The binder covered a patch of loops and neighbouring helix on RnfG, a Clostridium protein annotated as a subunit of a predicted NADH:ubiquinone oxidoreductase. The patch combined exposed backbone, small polar residues and a few hydrophobic side chains, with acidic residues around them. All structures and effects on binding described here were computed, and none was measured.

The target sequence, possibly one domain of the protein, was: MKLRVIAATLLAATLLVGCGSKASGEKLTGKAEGFGGEVTVEVTVDGDKITDVKAVGDSETDGIGSKAIEELPGKIVEANSADVEVVSGATVTSTAIIDAVKSALESK

The starting antibody Fv was: VH: EVQLQQSGTVLARPGASVKMSCEASGYTFTDYLMHWLKKRPGQGLEWIGTIFPRSGSTSYNQRFKGKAKLTAVTSTSTAYMELSSLTNEDSAVYYCTRPLGPEGLDGVLAYWGQGTTLTVSS VL: DIQMTQTTSSLSASLGDRVTISCRASQDIEDYLTWYQQKPDGTVKLLIYYTDNLESGVPSRFSGSGSGTDYSLTISNLEQEDVANYFCQQSNKEPYTFGGGTKLEIK

Structure prediction before any mutation:
């Protein structure tokens, strides 16, 4: 079954989530208050390019703020900018991630 | 009962600044965003931006960056909007609104203040 | 910015009629569509959120439908109290944007 073999690909996709060998450059940190607690980010830059973003918000609401934490790092890297759109319904957590990234970038 | 009581009508000159208020009651002020809207006669509503009173964190419509400044005072459960460098284009009714939910439905504008009318004239 | 269009700016109908008000988005808004009623006195009431969820206290003769870019508000069995301006709003992306409204009158 091709879909079954692709279900094993979900395990490989999990391994790809942990792929950090491409992320080189200076690491910058930032933080902001979210809905449930503090949100922190680590932004990796190589010159003017954002090469990686990691966001942590252990107190953010599961299924709402946790979705912003999952989605926004990739969007920020793709856009090479903190000026990305909030995740619908998760405005507070989204804004916290964006503000934390801006703070990190300004520390450079 | 959720209530949003806005400050009274303002008459202003071009170039001035105005600060209007929205006093909230009947709910936990620090748990919900507060949104601000602009309504000009013959035009649709415009979203100005939002503030989360607990943290003071804001998000603005690009068109209002530099024009509007949102703040909140949690001890008095009051949100504020300051409009600067006023022109005739700022003459409008301004609303504060609270969303239906604290999260998930934070763009659904369930409770509205009565509006503050600003008239800018030379 | 996502443009919200209500092509019908005013609508006349008779008591007991079924009317449909349309709202179109310039791009997919993923069902993040809200309908409001503004009475002649200026007060605004939330009617329907997330396309088809009826707000508490709103009569069941109001309903919403749609997906993607095309959304509708339907009022069945029209009553005199339904004389109002009806406007849509999207909250899929900031800035939130609003339709221009459809004024409903009873003839």
């Amino acid at each position: 079954m091709k879909l079954r073999v692709i279900a094993a690909t979900l395990l490989a996709a999990t391994l790809l989530v942990g792929c950090g060998s491409k992320a080189s450059g200076e690491k910058l940190t930032g933080k902001a208050e979210g809905f449930g607690g503090e949100v922190t980010v680590e932004v990796t830059v190589d010159g003017d390019k954002i090469t990686d973003v990691k966001a942590v918000g252990d107190s953010e609401t599961d299924g709402i703020g946790s979705k912003a934490i999952e989605e926004l790092p990739g969007k920020i890297v793709e856009a090479n900018s903190a000026d990305v759109e909030v995740v619908s319904g998760a405005t507070v957590t989204s804004t916290a991630i964006i503000d934390a990234v801006k703070s990190a970038l300004e520390s450079k | 009962e959720v209530q949003l009581q806005q400050s009274g009508t303002v008459l202003a000159r071009p170039g001035a600044s105005v600060k209007m208020s929205c006093e909230a009651s009947g709910y936990t002020f620090t748990d919900y965003l507060m949104h601000w809207l602009k309504k000009r006669p013959g035009q649709g509503l415009e979203w100005i931006g939002t503030i989360f009173p607990r943290s003071g964190s804001t998000s603005y419509n690009q068109r209002f960056k530099g024009k509007a400044k949102l703040t909140a005072v949690t001890s008095t459960s009051t949100a504020y909007m300051e409009l600067s460098s006023l022109t005739n284009e700022d003459s409008a009714v301004y609303y504060c609104t609270r969303p239906l939910g604290p999260e998930g439905l934070d763009g659904v504008l369930a409770y509205w203040g009565q509006g503050t009318t600003l008239t800018v004239s030379s | 910015d996502i443009q919200m269009t209500q092509t019908t700016s005013s609508l006349s109908a008779s008591l007991g009629d079924r009317v449909t008000i349309s709202c179109r988005a310039s791009q997919d808004i993923e069902d993040y569509l809200t309908w409001y009623q503004q009475k002649p006195d200026g007060t605004v009431k939330l009617l329907i959120y997330y396309t088809d969820n009826l707000e508490s206290g709103v009569p069941s003769r109001f309903s919403g439908s749609g997906s993607g870019t095309d959304y509708s508000l339907t009022i069945s069995n029209l009553e005199q109290e339904d004389v109002a301006n009806y406007f849509c709003q999207q909250s899929n992306k900031e800035p939130y944007t609003f339709g221009g409204g459809t004024k409903l009158e009873i003839k």

Heavy- and light-chain residues carry the prefixes H: and L:, and target residues have none. Numbering is sequential along each chain. Each design made one swap in the parent, the best design up to that point.

## Design 1: L:Y32N

L:Y32, in CDR-L1, rested against S88 in a target loop, and the swap replaced its ring with a small amide. Predicted affinity was higher, and this design became the parent.

L:N32 only grazed S88, and the hydrogen bond from the L:N92 backbone to S88 disappeared. The contacts therefore did not explain the gain, though they suggested that a bulky ring was unnecessary here.

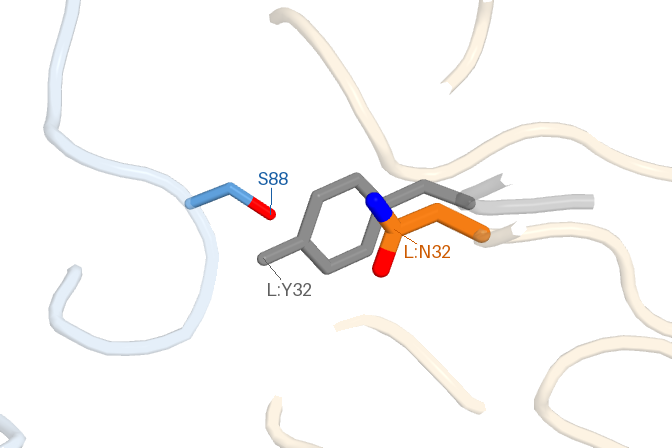
L:Y32N beside S88, with the old side chain in gray, the new one in orange and the target in blue. Dashes in these pictures mark polar contacts in a single prediction; the description keeps to bonds found in a majority of the models.

## Design 2: H:F52Y

H:F52, in CDR-H2, lay against the hydrophobic side chains of F35 and V92. With a hydroxyl added to its ring, the design came out behind in the prediction, and the parent stayed.

H:Y52 kept V92 but lost F35, and a new salt bridge between H:K65 and D83 did not make up the difference. The polar hydroxyl probably kept the ring from settling against F35.

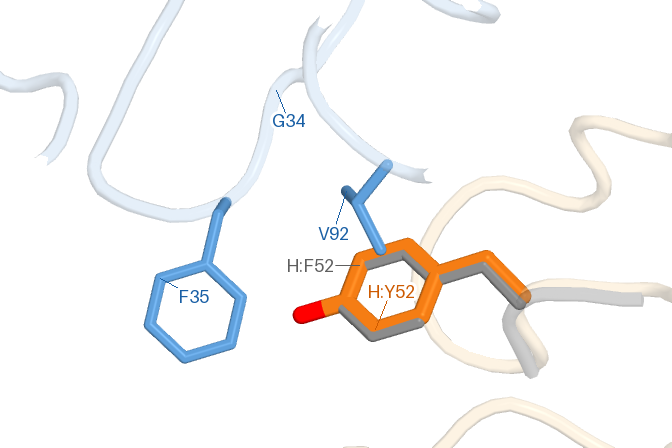
H:F52Y with target residues G34, F35 and V92.

## Design 3: L:Y96I

L:Y96, in CDR-L3, made only glancing contact with T91. Swapping it for isoleucine was predicted to diminish binding, so the tyrosine was retained.

L:I96 had no consistent contact with the target. So small a loss hardly explained the result, although the ring may also have supported the surrounding binder loops.

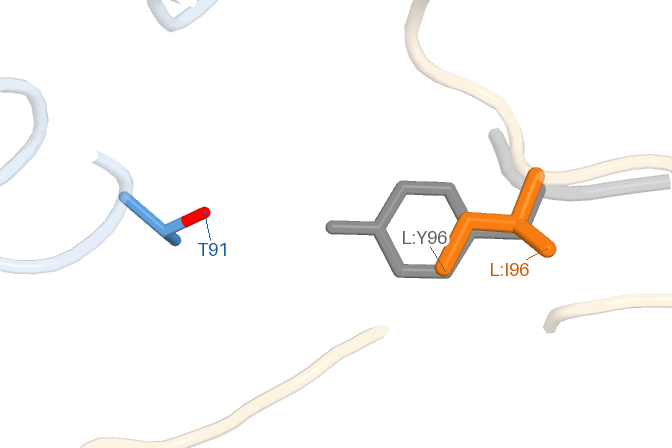
L:Y96I near target residue T91.

## Design 4: H:D106N

H:D106, in CDR-H3, sat against G89 and hydrogen-bonded to both the backbone and the side chain of T91. Asparagine preserved its size while removing its charge. The swap was predicted to be severely damaging and was dropped.

The variant could not be placed reliably on the target, so its contacts were unknown. A carboxylate accepts hydrogen bonds at both oxygens, whereas an amide replaces one with a donor. That pattern of acceptors, or the charge itself, seemed necessary at T91.

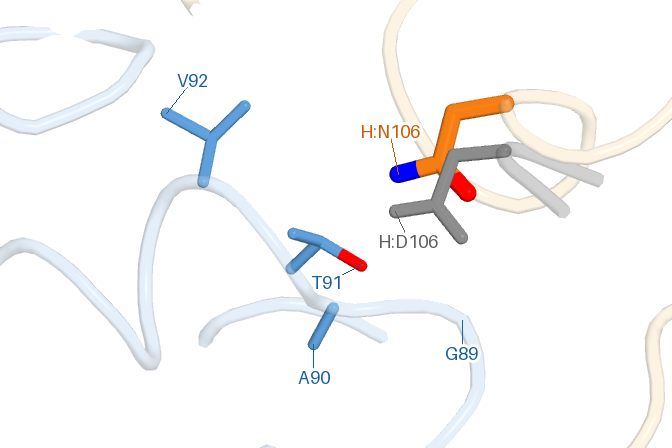
H:D106N with target residues G89, A90, T91 and V92.

## Design 5: H:F52R

This swap put a long, positively charged side chain in place of the ring that touched F35 and V92. Predicted affinity was far lower, and the parent was unchanged.

No trustworthy binding arrangement emerged. Arginine's charged tip needs water or polar partners, and a hydrophobic patch presumably offered neither, despite the acidic residues elsewhere on this surface.

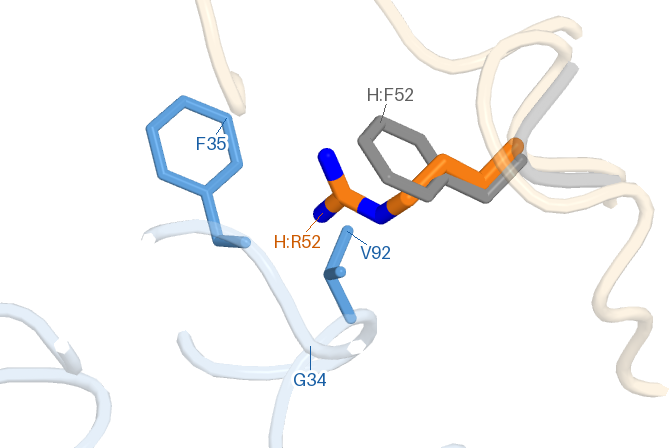
H:F52R laid onto the parent's pose, with target residues G34, F35 and V92.

## Design 6: H:F52L

Leucine offered a smaller, still hydrophobic replacement for the H:F52 ring against F35 and V92. The design fell far behind in the prediction and was set aside.

Its position on the target was again uncertain. Hydrophobicity alone appeared insufficient. Tyrosine had cost less than leucine or arginine, which suggested that the site needed a flat aromatic ring, preferably without a polar group.

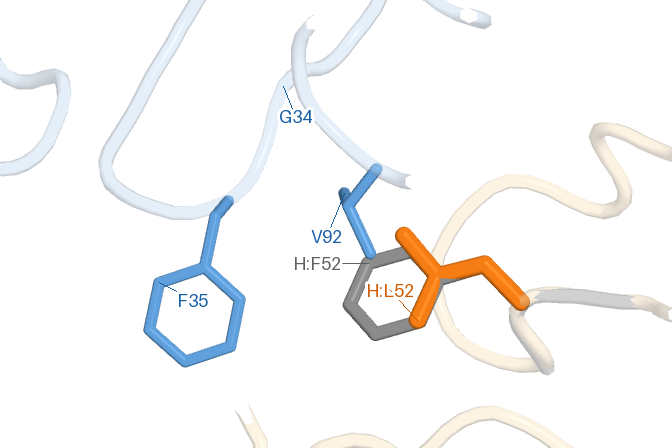
H:F52L overlaid on the parent's pose beside target residues G34, F35 and V92.

## Design 7: H:D106R

Here the aspartate that touched G89 and hydrogen-bonded to T91 became longer and opposite in charge. The swap was predicted to diminish binding sharply, and H:D106 stayed.

The modelling did not settle on a dependable complex. Arginine's side chain donates hydrogen bonds, so it probably could not replace an acceptor, in line with the asparagine result. Its bulk may have added to the problem.

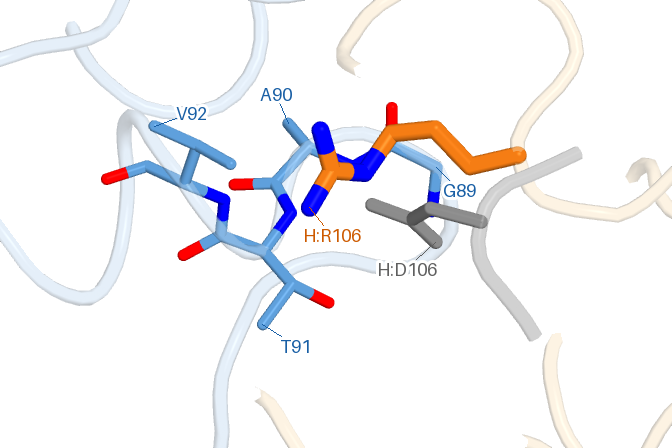
H:D106R with target residues G89, A90, T91 and V92.

## Design 8: H:P102L

H:P102, in CDR-H3, leaned on F35, and leucine gave this position a larger, more flexible side chain. Predicted affinity dropped steeply, so the swap was not kept.

H:L102 still touched F35, but H:F52 no longer did. Elsewhere, H:K65 formed a salt bridge with D83, H:E103 packed against T61, and the L:N92 backbone regained its hydrogen bond to S88. Leucine may have displaced the H:F52 ring or loosened a loop that proline had held in shape. As in design 2, extra contacts elsewhere did not offset the separation of H:F52 from F35.

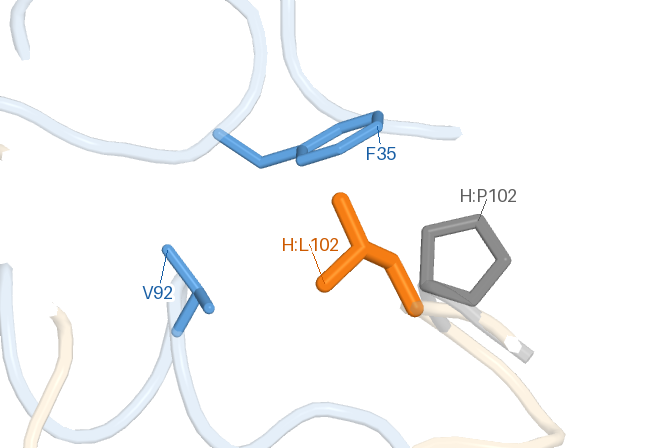
H:P102L with target residues F35 and V92.

## Design 9: L:E94Q

L:E94, in CDR-L3, lay against V86, and glutamine kept its length while removing its charge. The swap was predicted to boost binding strongly, and it joined L:Y32N in the new parent.

L:Q94 held on to V86 and added a hydrogen bond to T91. The amide's ability to donate a hydrogen bond was a plausible reason. A neutral group may also have been easier to accommodate beside a valine on an acidic surface.

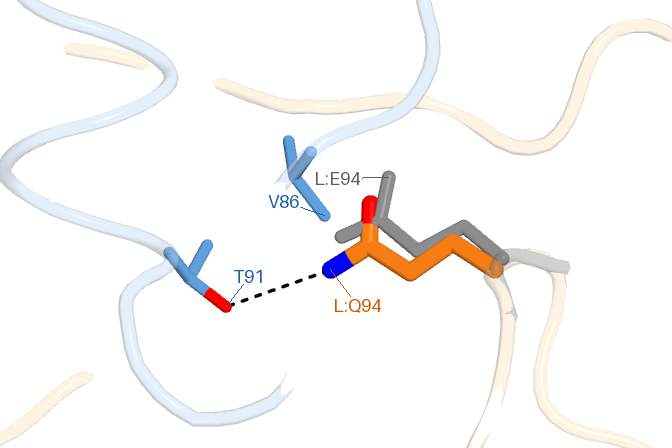
L:E94Q with target residues V86 and T91.

## Design 10: L:E30D

L:E30, in CDR-L1, had no persistent contact with the target, and the swap shortened it while keeping its charge. Predicted affinity was essentially unchanged, and the parent stayed.

L:D30 also remained clear of the target, so the length of this acid probably mattered little.

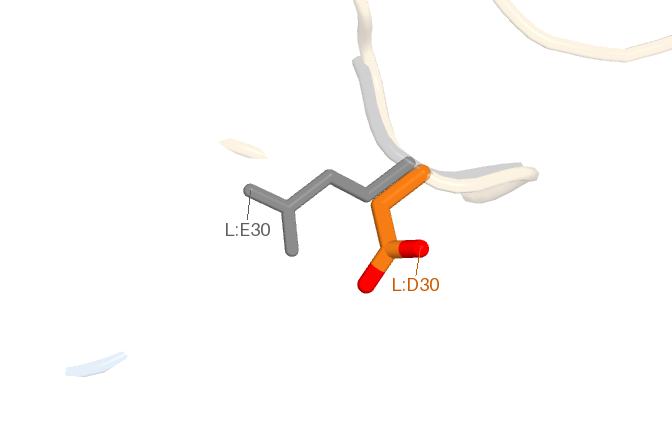
L:E30D, with no target residue close enough to be drawn.

## Design 11: L:N92H

L:N92, in CDR-L3, only brushed S88 in the parent. Histidine in its place was predicted to be tolerated, without an advantage, and was not carried forward.

L:H92 touched S88 just as lightly. The ring apparently found neither a new partner nor an obstacle.

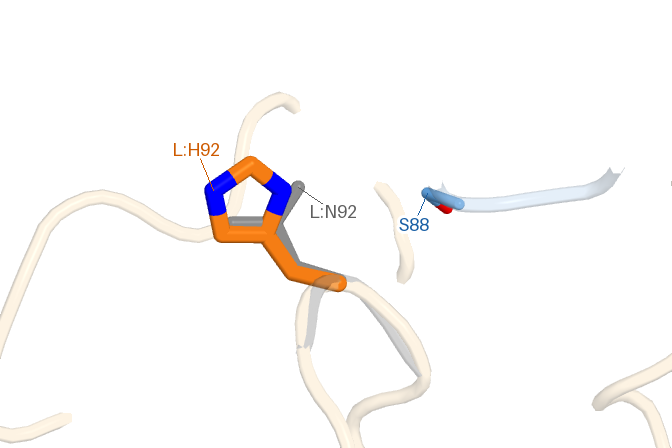
L:N92H beside target residue S88, with the old binder laid onto the new pose.

## Design 12: H:G101E

H:G101, in CDR-H3, made no lasting contact with the target, and the swap gave it an acidic side chain. The design came out ahead in the prediction and became the parent, carrying both earlier light-chain swaps.

H:E101 did not engage the target either, so direct contacts gave no explanation. Replacing a flexible glycine might have steadied the loop that presented H:P102, H:E103 and H:D106.

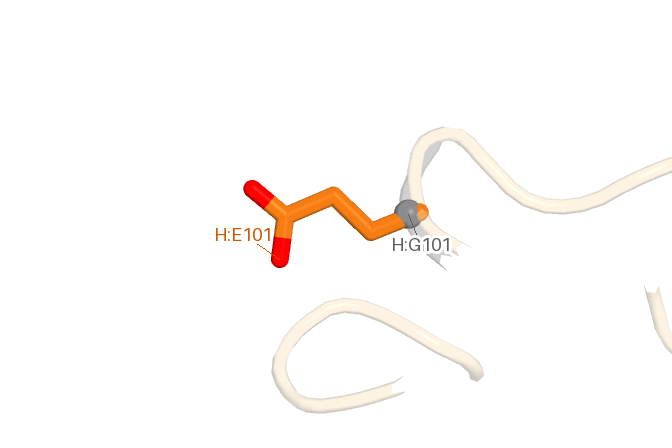
H:G101E, with no target residue near enough to be shown.

## Design 13: L:N92E

This swap placed a negative charge where L:N92 lightly touched S88. The prediction put the design about level with the parent, which was retained.

L:E92 made the same marginal contact. With asparagine, histidine and glutamate all behaving alike, this side chain seemed to contribute little to the interface.

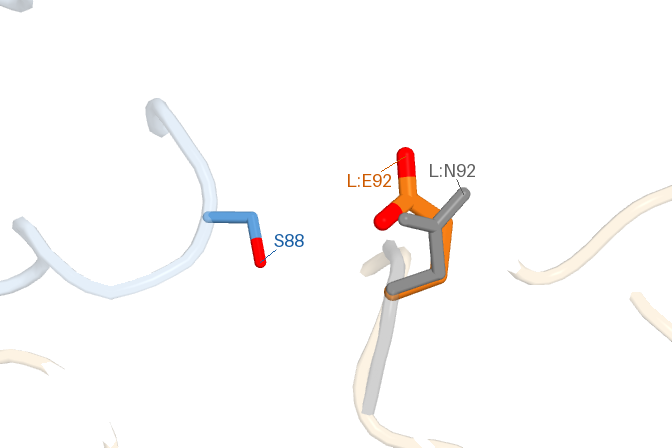
L:N92E beside target residue S88.

## Design 14: H:S57D

In the parent, H:S57 of CDR-H2 hydrogen-bonded to T95 and D99 on a target helix. Aspartate here was predicted to be highly damaging, and the serine stayed.

H:D57 lost those bonds and brought its negative charge close to D99. The swap had exchanged a hydroxyl able to donate to that carboxylate for a group likely to repel it.

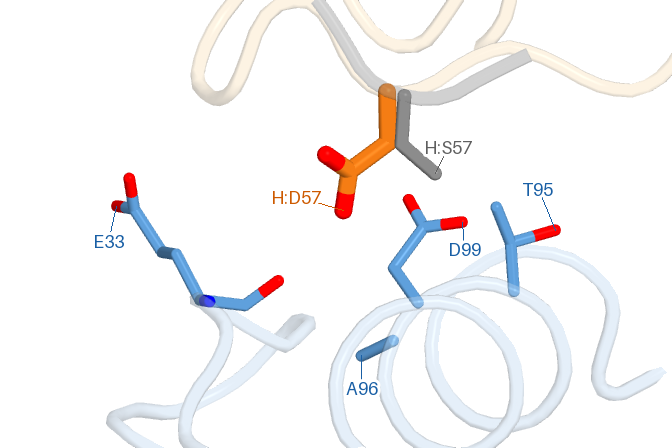
H:S57D with target residues E33, T95, A96 and D99.

## Design 15: H:D106G

Glycine removed the side chain of H:D106, the residue that lay against G89 and hydrogen-bonded to T91. Predicted affinity was much lower, and the parent stood.

H:G106 made no stable contact with the target, and H:S57 lost its hydrogen bond to T95. Since glycine added no bulk, the result pointed to the missing carboxylate, a loss shared with the asparagine and arginine variants.

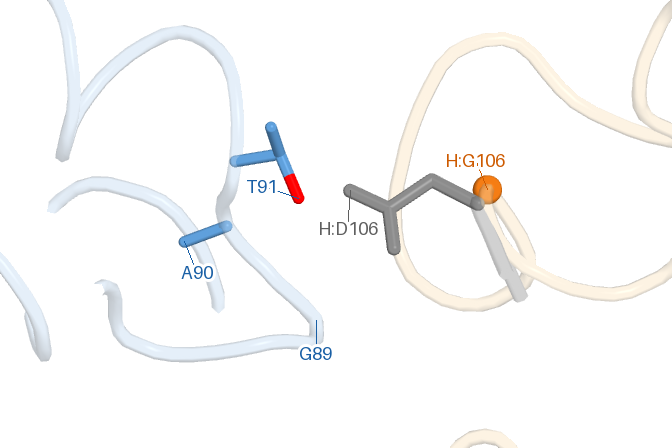
H:D106G with target residues G89, A90 and T91.

## The resulting design

Design 12 was the best overall, combining L:Y32N, L:E94Q and H:G101E. Its predicted affinity was far higher than that of the starting Fv, and its interface was modelled with confidence.

Its sequence was: VH: EVQLQQSGTVLARPGASVKMSCEASGYTFTDYLMHWLKKRPGQGLEWIGTIFPRSGSTSYNQRFKGKAKLTAVTSTSTAYMELSSLTNEDSAVYYCTRPLEPEGLDGVLAYWGQGTTLTVSS VL: DIQMTQTTSSLSASLGDRVTISCRASQDIEDNLTWYQQKPDGTVKLLIYYTDNLESGVPSRFSGSGSGTDYSLTISNLEQEDVANYFCQQSNKQPYTFGGGTKLEIK

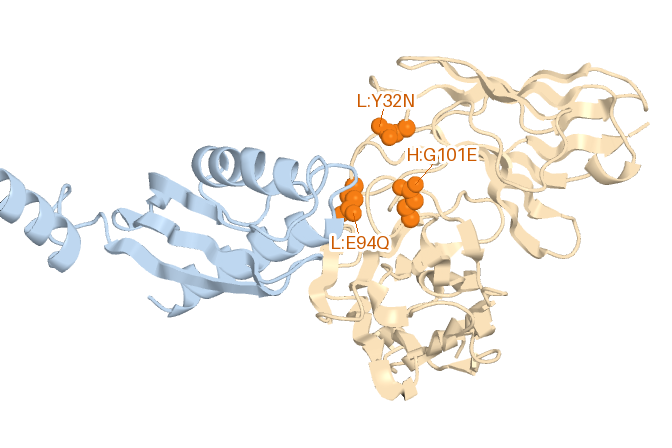
The whole final complex, with the target in pale blue, the binder in pale orange and the side chains that differ from the start as orange spheres.

## What the target wanted

The predictions favored hydrophobic cover for F35 and V92, with a phenylalanine ring at H:52 and proline at H:102. Around T91 they favored aspartate at H:106 and a neutral amide at L:94, whose introduction was the one large gain. Facing T95 and D99, they preferred the small hydroxyl of H:S57 to an acid.

Other contacts in the final model were never tested by a swap. H:L33 covered T91 and V92, while H:E103 lay against F35 and I64 and hydrogen-bonded to T61. H:R54 and H:S55 touched E33, and L:K93 touched E85. Hydrogen bonds involving backbone linked H:R54 to F35, H:G104 to G89 and L:S91 to S88.

Toward the edges, the predictions favored asparagine over tyrosine at L:32, glutamate over glycine at H:101 and tyrosine over isoleucine at L:96, for reasons the contacts left open. L:30 and L:92 were indifferent to the swaps tried. The changes to avoid, as modelled, were removing the H:D106 carboxylate, placing a negative charge next to D99, and disturbing the fit of H:F52 and H:P102 against F35.